# An antibody Fv against a RelE/StbE family toxin

The surface in question takes in the target's N-terminal strand, the helices beside it and part of a strand near the C terminus. The target is an mRNA interferase toxin of the RelE/StbE family, from a type II toxin-antitoxin system of the Patescibacteria group.

Target sequence: MEIILSHDASKQYKRLPISDKTKINKKLITLYQDPYGGKKLAGELEGIRSLRVWPYCILYAINKKTNMVEMHKIAHRQSVYK

Starting Fv: VH: QVQLVQSGAEVKKPGSSVKVSCKASGGTISRFIISWVRQAPGQGLEWMGWINVLSDRTNYAQKFQGRVIITADESSNTAYMELNSLKSEDTAVYYCAKDYQPNENYVILMGPGSLAIWGQGTMVTVSS VL: DIVLTQTPLSLPVSLGDQASISCRSSQSLLRSNGNNYLHWYLQKPGQSPKLLIYKASNRLSGVPDRFSGSGSGTDFTLKISRVEAEDLGVYFCSQGYSYNPITFGAGTKLELK

Co-folded model of the target and the binder:
């Protein structure tokens, strides 16, 4: 399943050091192959999934209309929900 | 609405290099994955590599590894393909092409490998 | 590398005919996400290739509904229900399953009898 980034997620991705981009990209290949691999979130984040790539957390949704993974946020795990 | 406009035809001698440009309009190149594909006269299509401009990641077909360099310049909204050590069998039309995305407001990081928008092509002739 | 075999290589037709083009892959193009990474292009004489169908069966916006794609795994078909003059040219299948390299079929020339 294809991976697209929101404007906010793309800015967060671009600021990352090369080594962190490399780790995130390796983990994103797993979502490309199986988009349901991330942890389902509840409450106000219903429909959002979380993928951990220490020290970061990736928040994403599966858009069933476009059949794509939409990344909404990439942030440090301690601040990802702010 | 996105358009890709390539630089003009070139005639080169064996052993030289060529650098073809691909300027995007109607969209921002940092949102795209750009592939380069060539077509020798009367022959089929051959993929050379791609660039993901946001991540500055490139990937080259093994056949061209070490001879091809794909780059992009966000300030000019332009991608480039440079092919070194040219041989007569490199005579072809060279295309840039944008990978498919259903919503241009998002940035594509991993696409389906389906080339939705193509440049007009650049003829490169290598003759002694 | 994934080899794509197109048949026929030449397809003479009359306008209004139905046309059918086959593409066979050396390996399955179906990923566990349920998508077949097989795409169809038309190249008219003197023009760049134009994407018609992506992921086996999805028509690109602006592509007429007389074009349809079907198949899964290793066997895929492009059909044109009523050939028009603007449909003449060379049709290529391509795979995006192995994103390095992306490969193309040899092409099928759709031409008038």

All structures here are predicted, and every change in binding is computed from them rather than measured. Antibody residues carry H: for the heavy chain or L: for the light, numbered sequentially along each chain, while target residues have no prefix. Each mutant is made from, and compared with, the best design so far, called the incumbent.

## The N-terminal strand and its flanks

H:Met110Leu, L:Arg31His, L:Asn33Asp and L:Ser98Asp together are predicted to stabilize the complex. The starting Fv has no reliable placement on the target, but this mutant does. H:Leu110, in CDR-H3, pairs its backbone with Ile3 and rests against that residue. In CDR-L1, L:His31 lies on Tyr32, and L:Asp33 touches Met1 and hydrogen-bonds to its backbone. L:Asp98 makes no lasting contact. The credit cannot be divided, and all four mutations pass into the new incumbent.

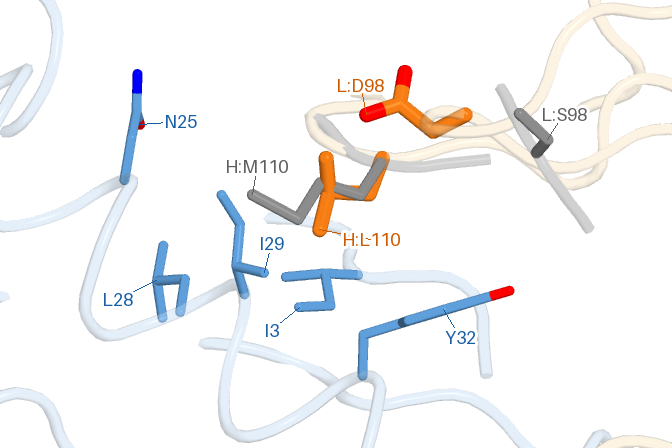
H:Met110Leu and L:Ser98Asp with Ile3, Ile29 and Tyr32, showing old side chains in gray, new ones in orange and target residues in blue. The close-ups each come from a single predicted structure, whose polar contacts are dashed; some don't hold up in repeat predictions, and the text doesn't count them.

The mutant with H:Tyr106Leu and H:Gly111Phe is a far poorer predicted binder, with no dependable pose. In the incumbent, H:Tyr106 spreads over Ile4, Leu5, Ser6 and Glu70 and hydrogen-bonds to Glu70. Leucine offers neither the flat ring nor the hydroxyl. H:Gly111 only grazes Glu2, but may leave little room for a phenyl group.

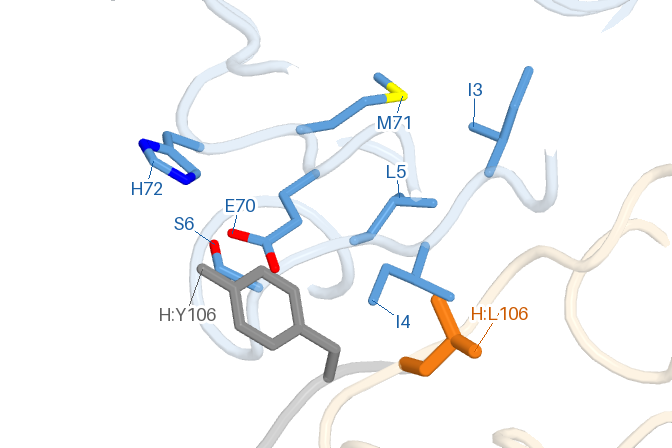
H:Tyr106Leu overlaid on the incumbent's pose, with Ile4, Leu5, Ser6 and Glu70.

Combining H:Leu109Lys, H:Leu110Val, L:Ser32His and L:Asn35Asp is expected to hurt greatly, and the placement becomes uncertain. Both leucines pair with the Ile3 backbone, and H:Leu109 also sits against Leu5 and Tyr13, where a charge would probably be costly to bury. The light-chain mutations may disturb hydrogen bonds from L:Ser32 to the Gln33 backbone and from L:Asn35 to Asn67.

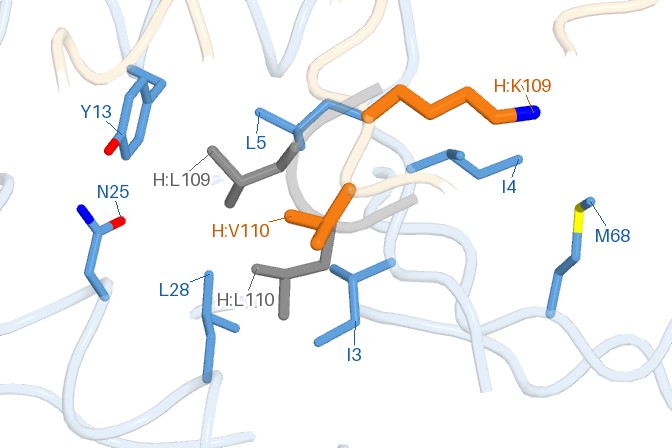
H:Leu109Lys and H:Leu110Val overlaid on the incumbent's pose, with Ile3, Leu5 and Tyr13.

## Around Glu2 and Tyr32

H:Pro112Lys, L:His31Leu and L:Tyr97Phe are predicted to destabilize the complex, leaving no clear pose. H:Pro112 lies against Glu2, and the other two original residues against Tyr32. A lysine near a glutamate looks attractive, but replacing proline also loosens the loop. Removing polar groups beside Tyr32 could contribute as well.

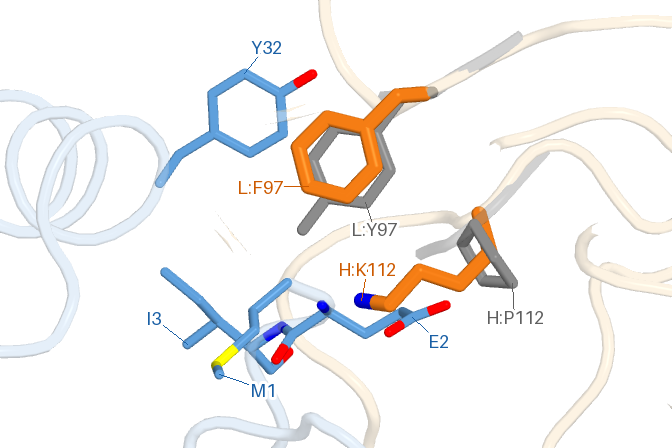
H:Pro112Lys and L:Tyr97Phe overlaid on the incumbent's pose, with Glu2 and Tyr32.

With H:Gln101Asn, H:Ile108Lys and L:Tyr97Val, the Fv is a poorer predicted binder and cannot be placed reliably. H:Gln101 has no persistent target contact, H:Ile108 just brushes Ile3 and Ile4, and L:Tyr97 leans on Tyr32. These modest contacts explain little. One possibility is that isoleucine, being beta-branched, supports the extended shape of CDR-H3 better than lysine does.

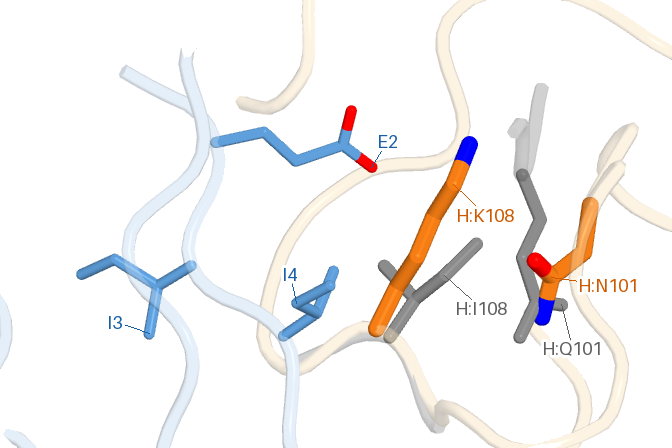
H:Ile108Lys and H:Gln101Asn with Glu2, Ile3 and Ile4.

The set H:Pro102Lys, H:Leu110Arg, L:His31Met and L:Tyr99Phe is expected to hurt, and yields no trustworthy pose. The original residues rest on Met68, Ile3, Tyr32 and Ile29 respectively. The two heavy-chain mutations bring long, charged side chains to hydrophobic partners, a plausible cause, although the milder light-chain changes cannot be excluded.

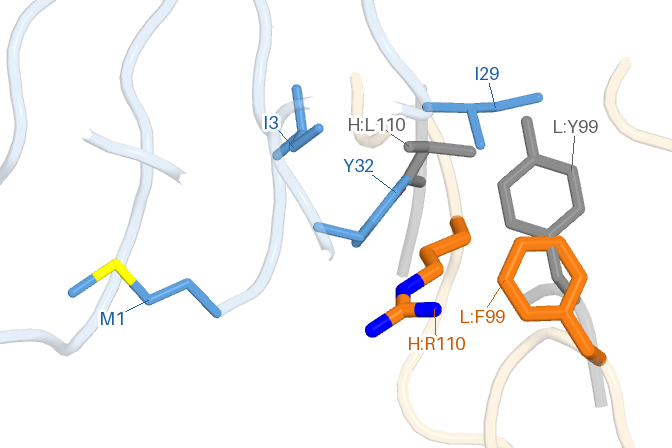
H:Leu110Arg and L:Tyr99Phe with Ile3, Ile29 and Tyr32.

## Along both sides of the strand

H:Arg31Tyr, H:Ser55Trp and H:Gly111Ile are predicted to destabilize the complex severely. H:Arg31, in CDR-H1, hydrogen-bonds to His7 in the incumbent, and H:Ser55, in CDR-H2, fits against Tyr13. The mutant has no settled pose. Tryptophan and isoleucine add much bulk where serine and glycine sat near the target, so crowding is a reasonable guess.

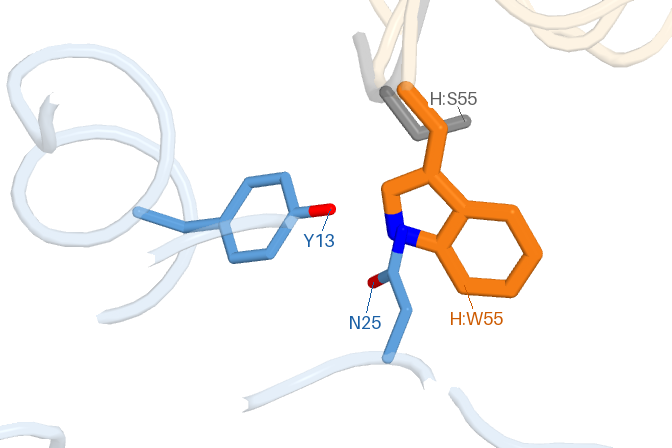
H:Ser55Trp overlaid on the incumbent's pose, with Tyr13 and Asn25.

Pairing H:Tyr106Leu with L:Tyr97Gly gives a much poorer predicted binder, whose position on the target is unresolved. It gives up the ring that covers Ile4 through Ser6 and reaches Glu70, along with a ring on Tyr32. H:Tyr106Leu has now accompanied a large loss with different partners, which suggests that this tyrosine matters, though the mutation is never tested alone.

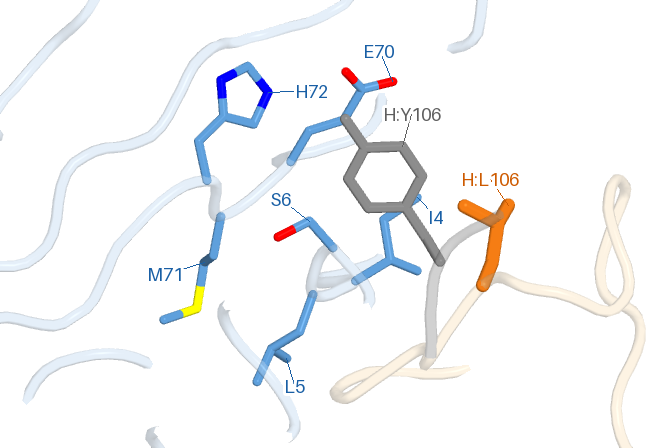
H:Tyr106Leu overlaid on the incumbent's pose, with Ile4, Ser6 and Glu70.

L:Tyr37Lys with L:Lys55Tyr is expected to hurt, and no convincing pose emerges. L:Tyr37 hydrogen-bonds to the Met1 backbone, while L:Lys55, in CDR-L2, forms a salt bridge with Glu2. The swap preserves composition and net charge, so the loss suggests that the hydroxyl and the positive charge each depend on their exact location.

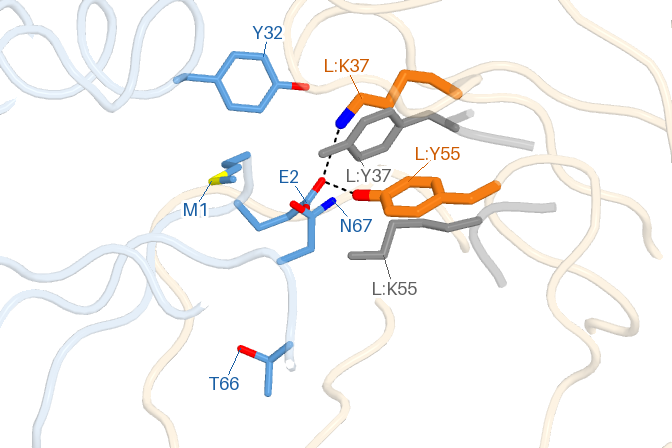
L:Tyr37Lys and L:Lys55Tyr with Met1 and Glu2.

H:Leu109Phe with H:Ala116Asp is predicted to stabilize the complex substantially. Position H:109 keeps its backbone pairing with Ile3. Where leucine touched Leu5 and Tyr13, phenylalanine leaves Tyr13 and reaches Ile3, Leu5, Asn25, Leu28 and Ile29. H:Leu54 also gains contact with Leu5. The larger ring appears to fill a mostly hydrophobic hollow between strand and helix. Position H:116 makes no stable target contact before or after, so phenylalanine is the likelier cause, though an indirect effect of aspartate is possible. Both mutations join the incumbent.

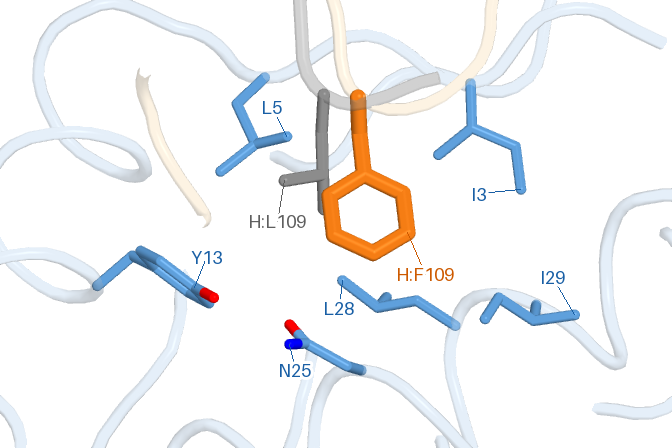
H:Leu109Phe with Ile3, Leu5, Asn25, Leu28 and Ile29.

Introducing H:Asn105Lys and H:Leu110Pro is expected to hurt badly, and the pose is no longer well defined. H:Asn105 only skims His7, whereas H:Leu110 now touches both Ile3 and Tyr32 and still pairs with the Ile3 backbone. Proline has no amide hydrogen and restricts backbone geometry, so it probably disrupts that strand pairing.

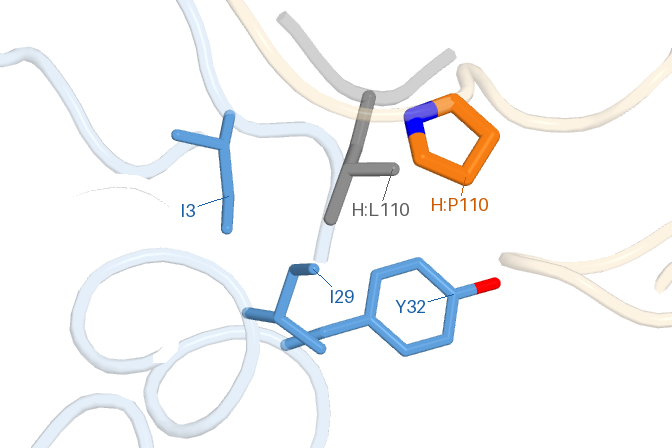
H:Leu110Pro overlaid on the incumbent's pose, with Ile3, Ile29 and Tyr32.

A mutant carrying H:Leu54Tyr, H:Tyr106Ile, H:Val107Phe and L:Asn35Lys is a far poorer predicted binder, lacking a reliable placement. H:Leu54 nestles against Leu5, Tyr13 and Lys14, and H:Val107 pairs with the Leu5 backbone while touching Ser10. Aromatic rings may be too large for these sites, and the ring at H:106 is lost at the same time. L:Asn35 has only a glancing contact with Asn67.

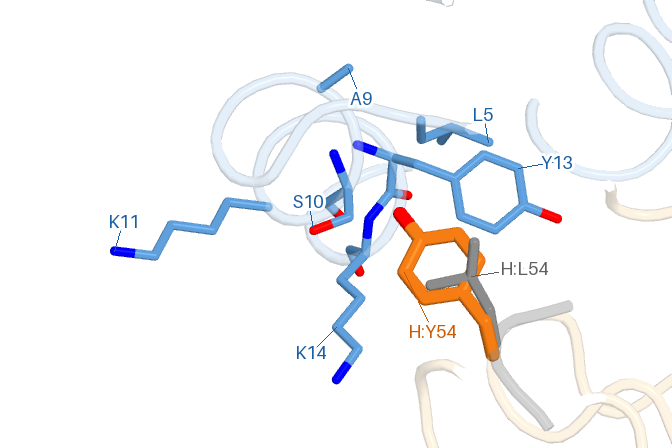
H:Leu54Tyr overlaid on the incumbent's pose, with Leu5, Tyr13 and Lys14.

H:Arg57Glu, H:Tyr106Asn, H:Phe109Tyr and H:Leu110Ile are predicted to destabilize the complex greatly, with no firm pose remaining. The first reverses a charge lying against Asn25, and the second removes the ring from Ile4 through Ser6. The other two look conservative, yet one brings a hydroxyl toward Leu5 and Leu28 and the other changes the branching against Ile3 and Tyr32. Any of them could contribute.

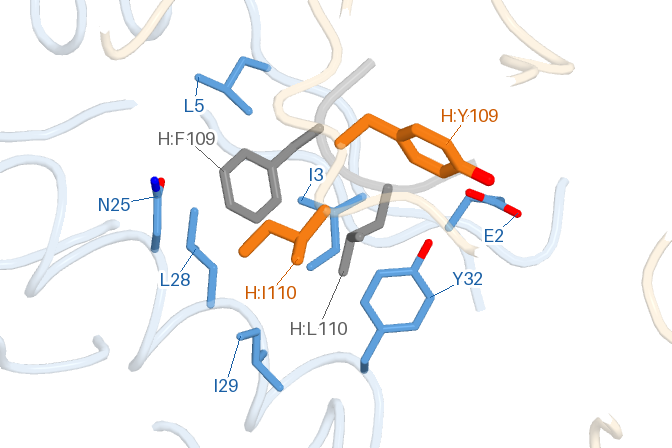
H:Phe109Tyr and H:Leu110Ile with Ile3, Leu5, Leu28 and Tyr32.

## The helical face from Asn25 to Gln33

Together, H:Ser55Ile and H:Phe109Met are expected to hurt considerably, and the Fv loses its defined position. Methionine is hydrophobic, but its flexible chain may fill the space bounded by Ile3, Leu5, Asn25, Leu28 and Ile29 less well than a rigid ring. Isoleucine may also crowd Tyr13, which the small serine touches.

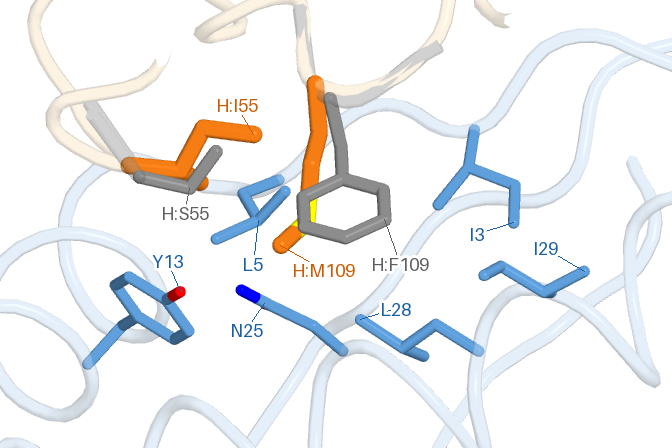
H:Phe109Met and H:Ser55Ile with Leu5, Tyr13, Leu28 and Ile29.

H:Arg57Leu, L:Tyr97Val and L:Asp98Gln make a much better predicted binder. Arginine at H:57 lay against Asn25, while leucine meets Ile29, a natural hydrophobic partner. In CDR-L3, L:Tyr97 no longer had a regular target contact, and valine now makes a backbone hydrogen bond to Gln33. L:Gln98 loses the aspartate's hydrogen bond to Gln33 and only brushes that residue and Tyr32.

Nearby, the H:Gly111 backbone gains a hydrogen bond to Tyr32, and L:His31 trades its packing on Tyr32 for contact with Met1 and a hydrogen bond to the Met1 backbone. H:Leu54 lets go of Leu5, and H:Phe109 of Ile29. L:Tyr97Val was earlier part of an unfavorable set, so its effect may depend on context or may have been masked. All three mutations enter the incumbent.

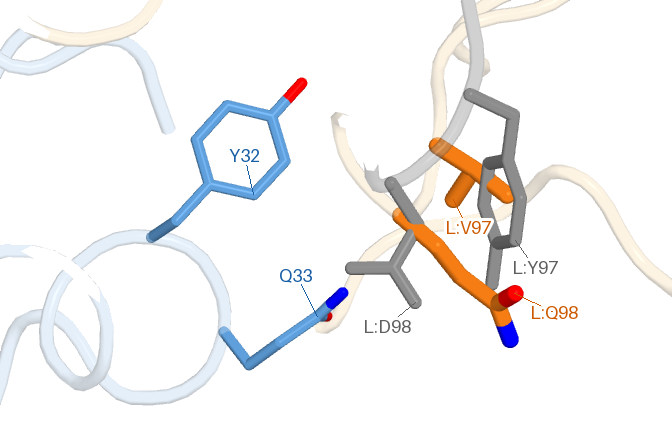
L:Tyr97Val and L:Asp98Gln with Tyr32 and Gln33.

H:Ser55Ala, H:Pro102Tyr, H:Leu110Met and L:Asn100Pro are predicted to destabilize the complex, although the pose holds. H:Ala55 stays on Tyr13 and adds a backbone hydrogen bond to Asn25, and H:Tyr102 reaches Thr66 as well as Met68. Position L:100 stays clear of the target. H:Met110 keeps the Ile3 pairing and touches Ile3 and Tyr32, but loses leucine's contact with Ile29. L:Tyr99 also leaves Ile29, and L:Ser32 loses its hydrogen bond to the Gln33 backbone. Looser contact along this helix seems to outweigh the additions.

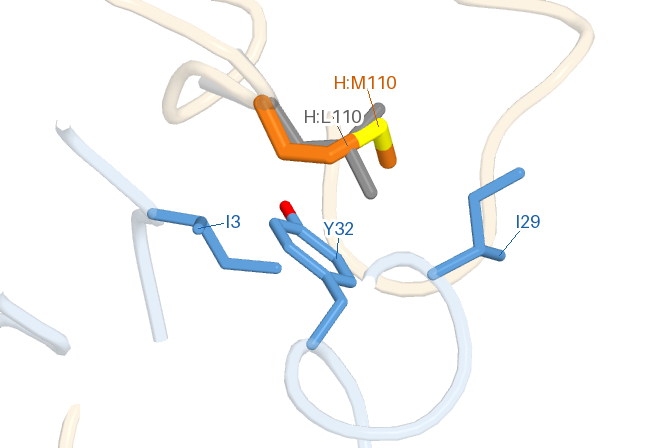
H:Leu110Met with Ile3, Ile29 and Tyr32.

The combination H:Leu57Ser, H:Tyr106Gln, H:Ile108Thr and H:Leu110Lys is expected to hurt severely, and gives no credible pose. Polar side chains replace both leucines touching Ile29, the tyrosine across Ile4 through Ser6, and an isoleucine that skims Ile3 and Ile4. The loss of so much nonpolar surface is the probable reason.

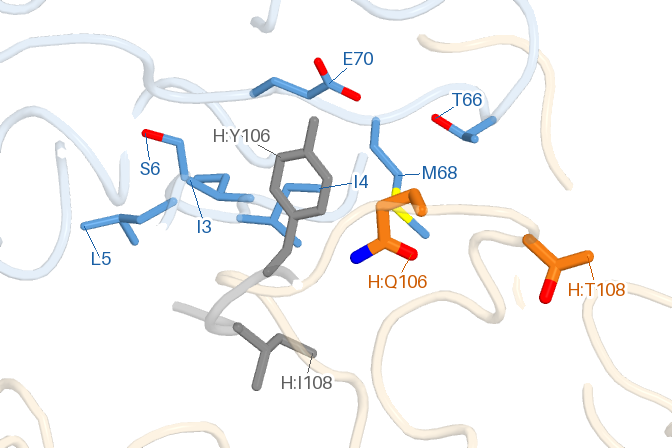
H:Tyr106Gln and H:Ile108Thr overlaid on the incumbent's pose, with Ile3, Ile4, Ser6 and Glu70.

## The whole interface

The best design is the incumbent formed by adding H:Arg57Leu, L:Tyr97Val and L:Asp98Gln. It also retains H:Leu109Phe, H:Met110Leu, H:Ala116Asp, L:Arg31His and L:Asn33Asp. It is a far better predicted binder than the starting Fv, and its interface is modelled with confidence.

Final Fv: VH: QVQLVQSGAEVKKPGSSVKVSCKASGGTISRFIISWVRQAPGQGLEWMGWINVLSDLTNYAQKFQGRVIITADESSNTAYMELNSLKSEDTAVYYCAKDYQPNENYVIFLGPGSLDIWGQGTMVTVSS VL: DIVLTQTPLSLPVSLGDQASISCRSSQSLLHSDGNNYLHWYLQKPGQSPKLLIYKASNRLSGVPDRFSGSGSGTDFTLKISRVEAEDLGVYFCSQGVQYNPITFGAGTKLELK

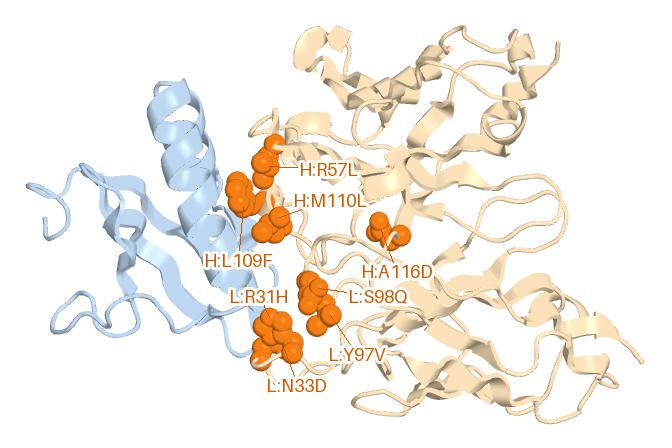
The final complex, with the target in pale blue, the Fv in pale orange and side chains that differ from the start as orange spheres.

The predictions favor a CDR-H3 that runs alongside the target's N-terminal strand, pairing H:Val107 with the Leu5 backbone and H:Phe109 and H:Leu110 with that of Ile3. They favor phenylalanine at H:109 for the hollow by Leu5 and Leu28, leucine at H:110 against Ile3, Ile29 and Tyr32, and tyrosine at H:106 across Ile4, Leu5, Ser6 and Glu70. In CDR-H2, the preferred arrangement has leucine at H:54 on Tyr13 and Lys14, a small residue at H:55, and leucine at H:57 on Ile29.

Around this core, the modelled interface relies on well-placed polar groups. L:Lys55 pairs with Glu2 and framework H:Glu74 with Lys14. L:His31 and L:Tyr37 hydrogen-bond to the Met1 backbone, L:Asp33 to Asn67, and L:Ser32 and the L:Val97 backbone to Gln33.

The predictions disfavor charge at H:109 or H:110, proline in the paired strand, loss of the H:106 ring, bulk at H:55 or H:111, and swapping L:Tyr37 with L:Lys55. Because every mutant combines mutations, these preferences are inferred from groups rather than established for any single position.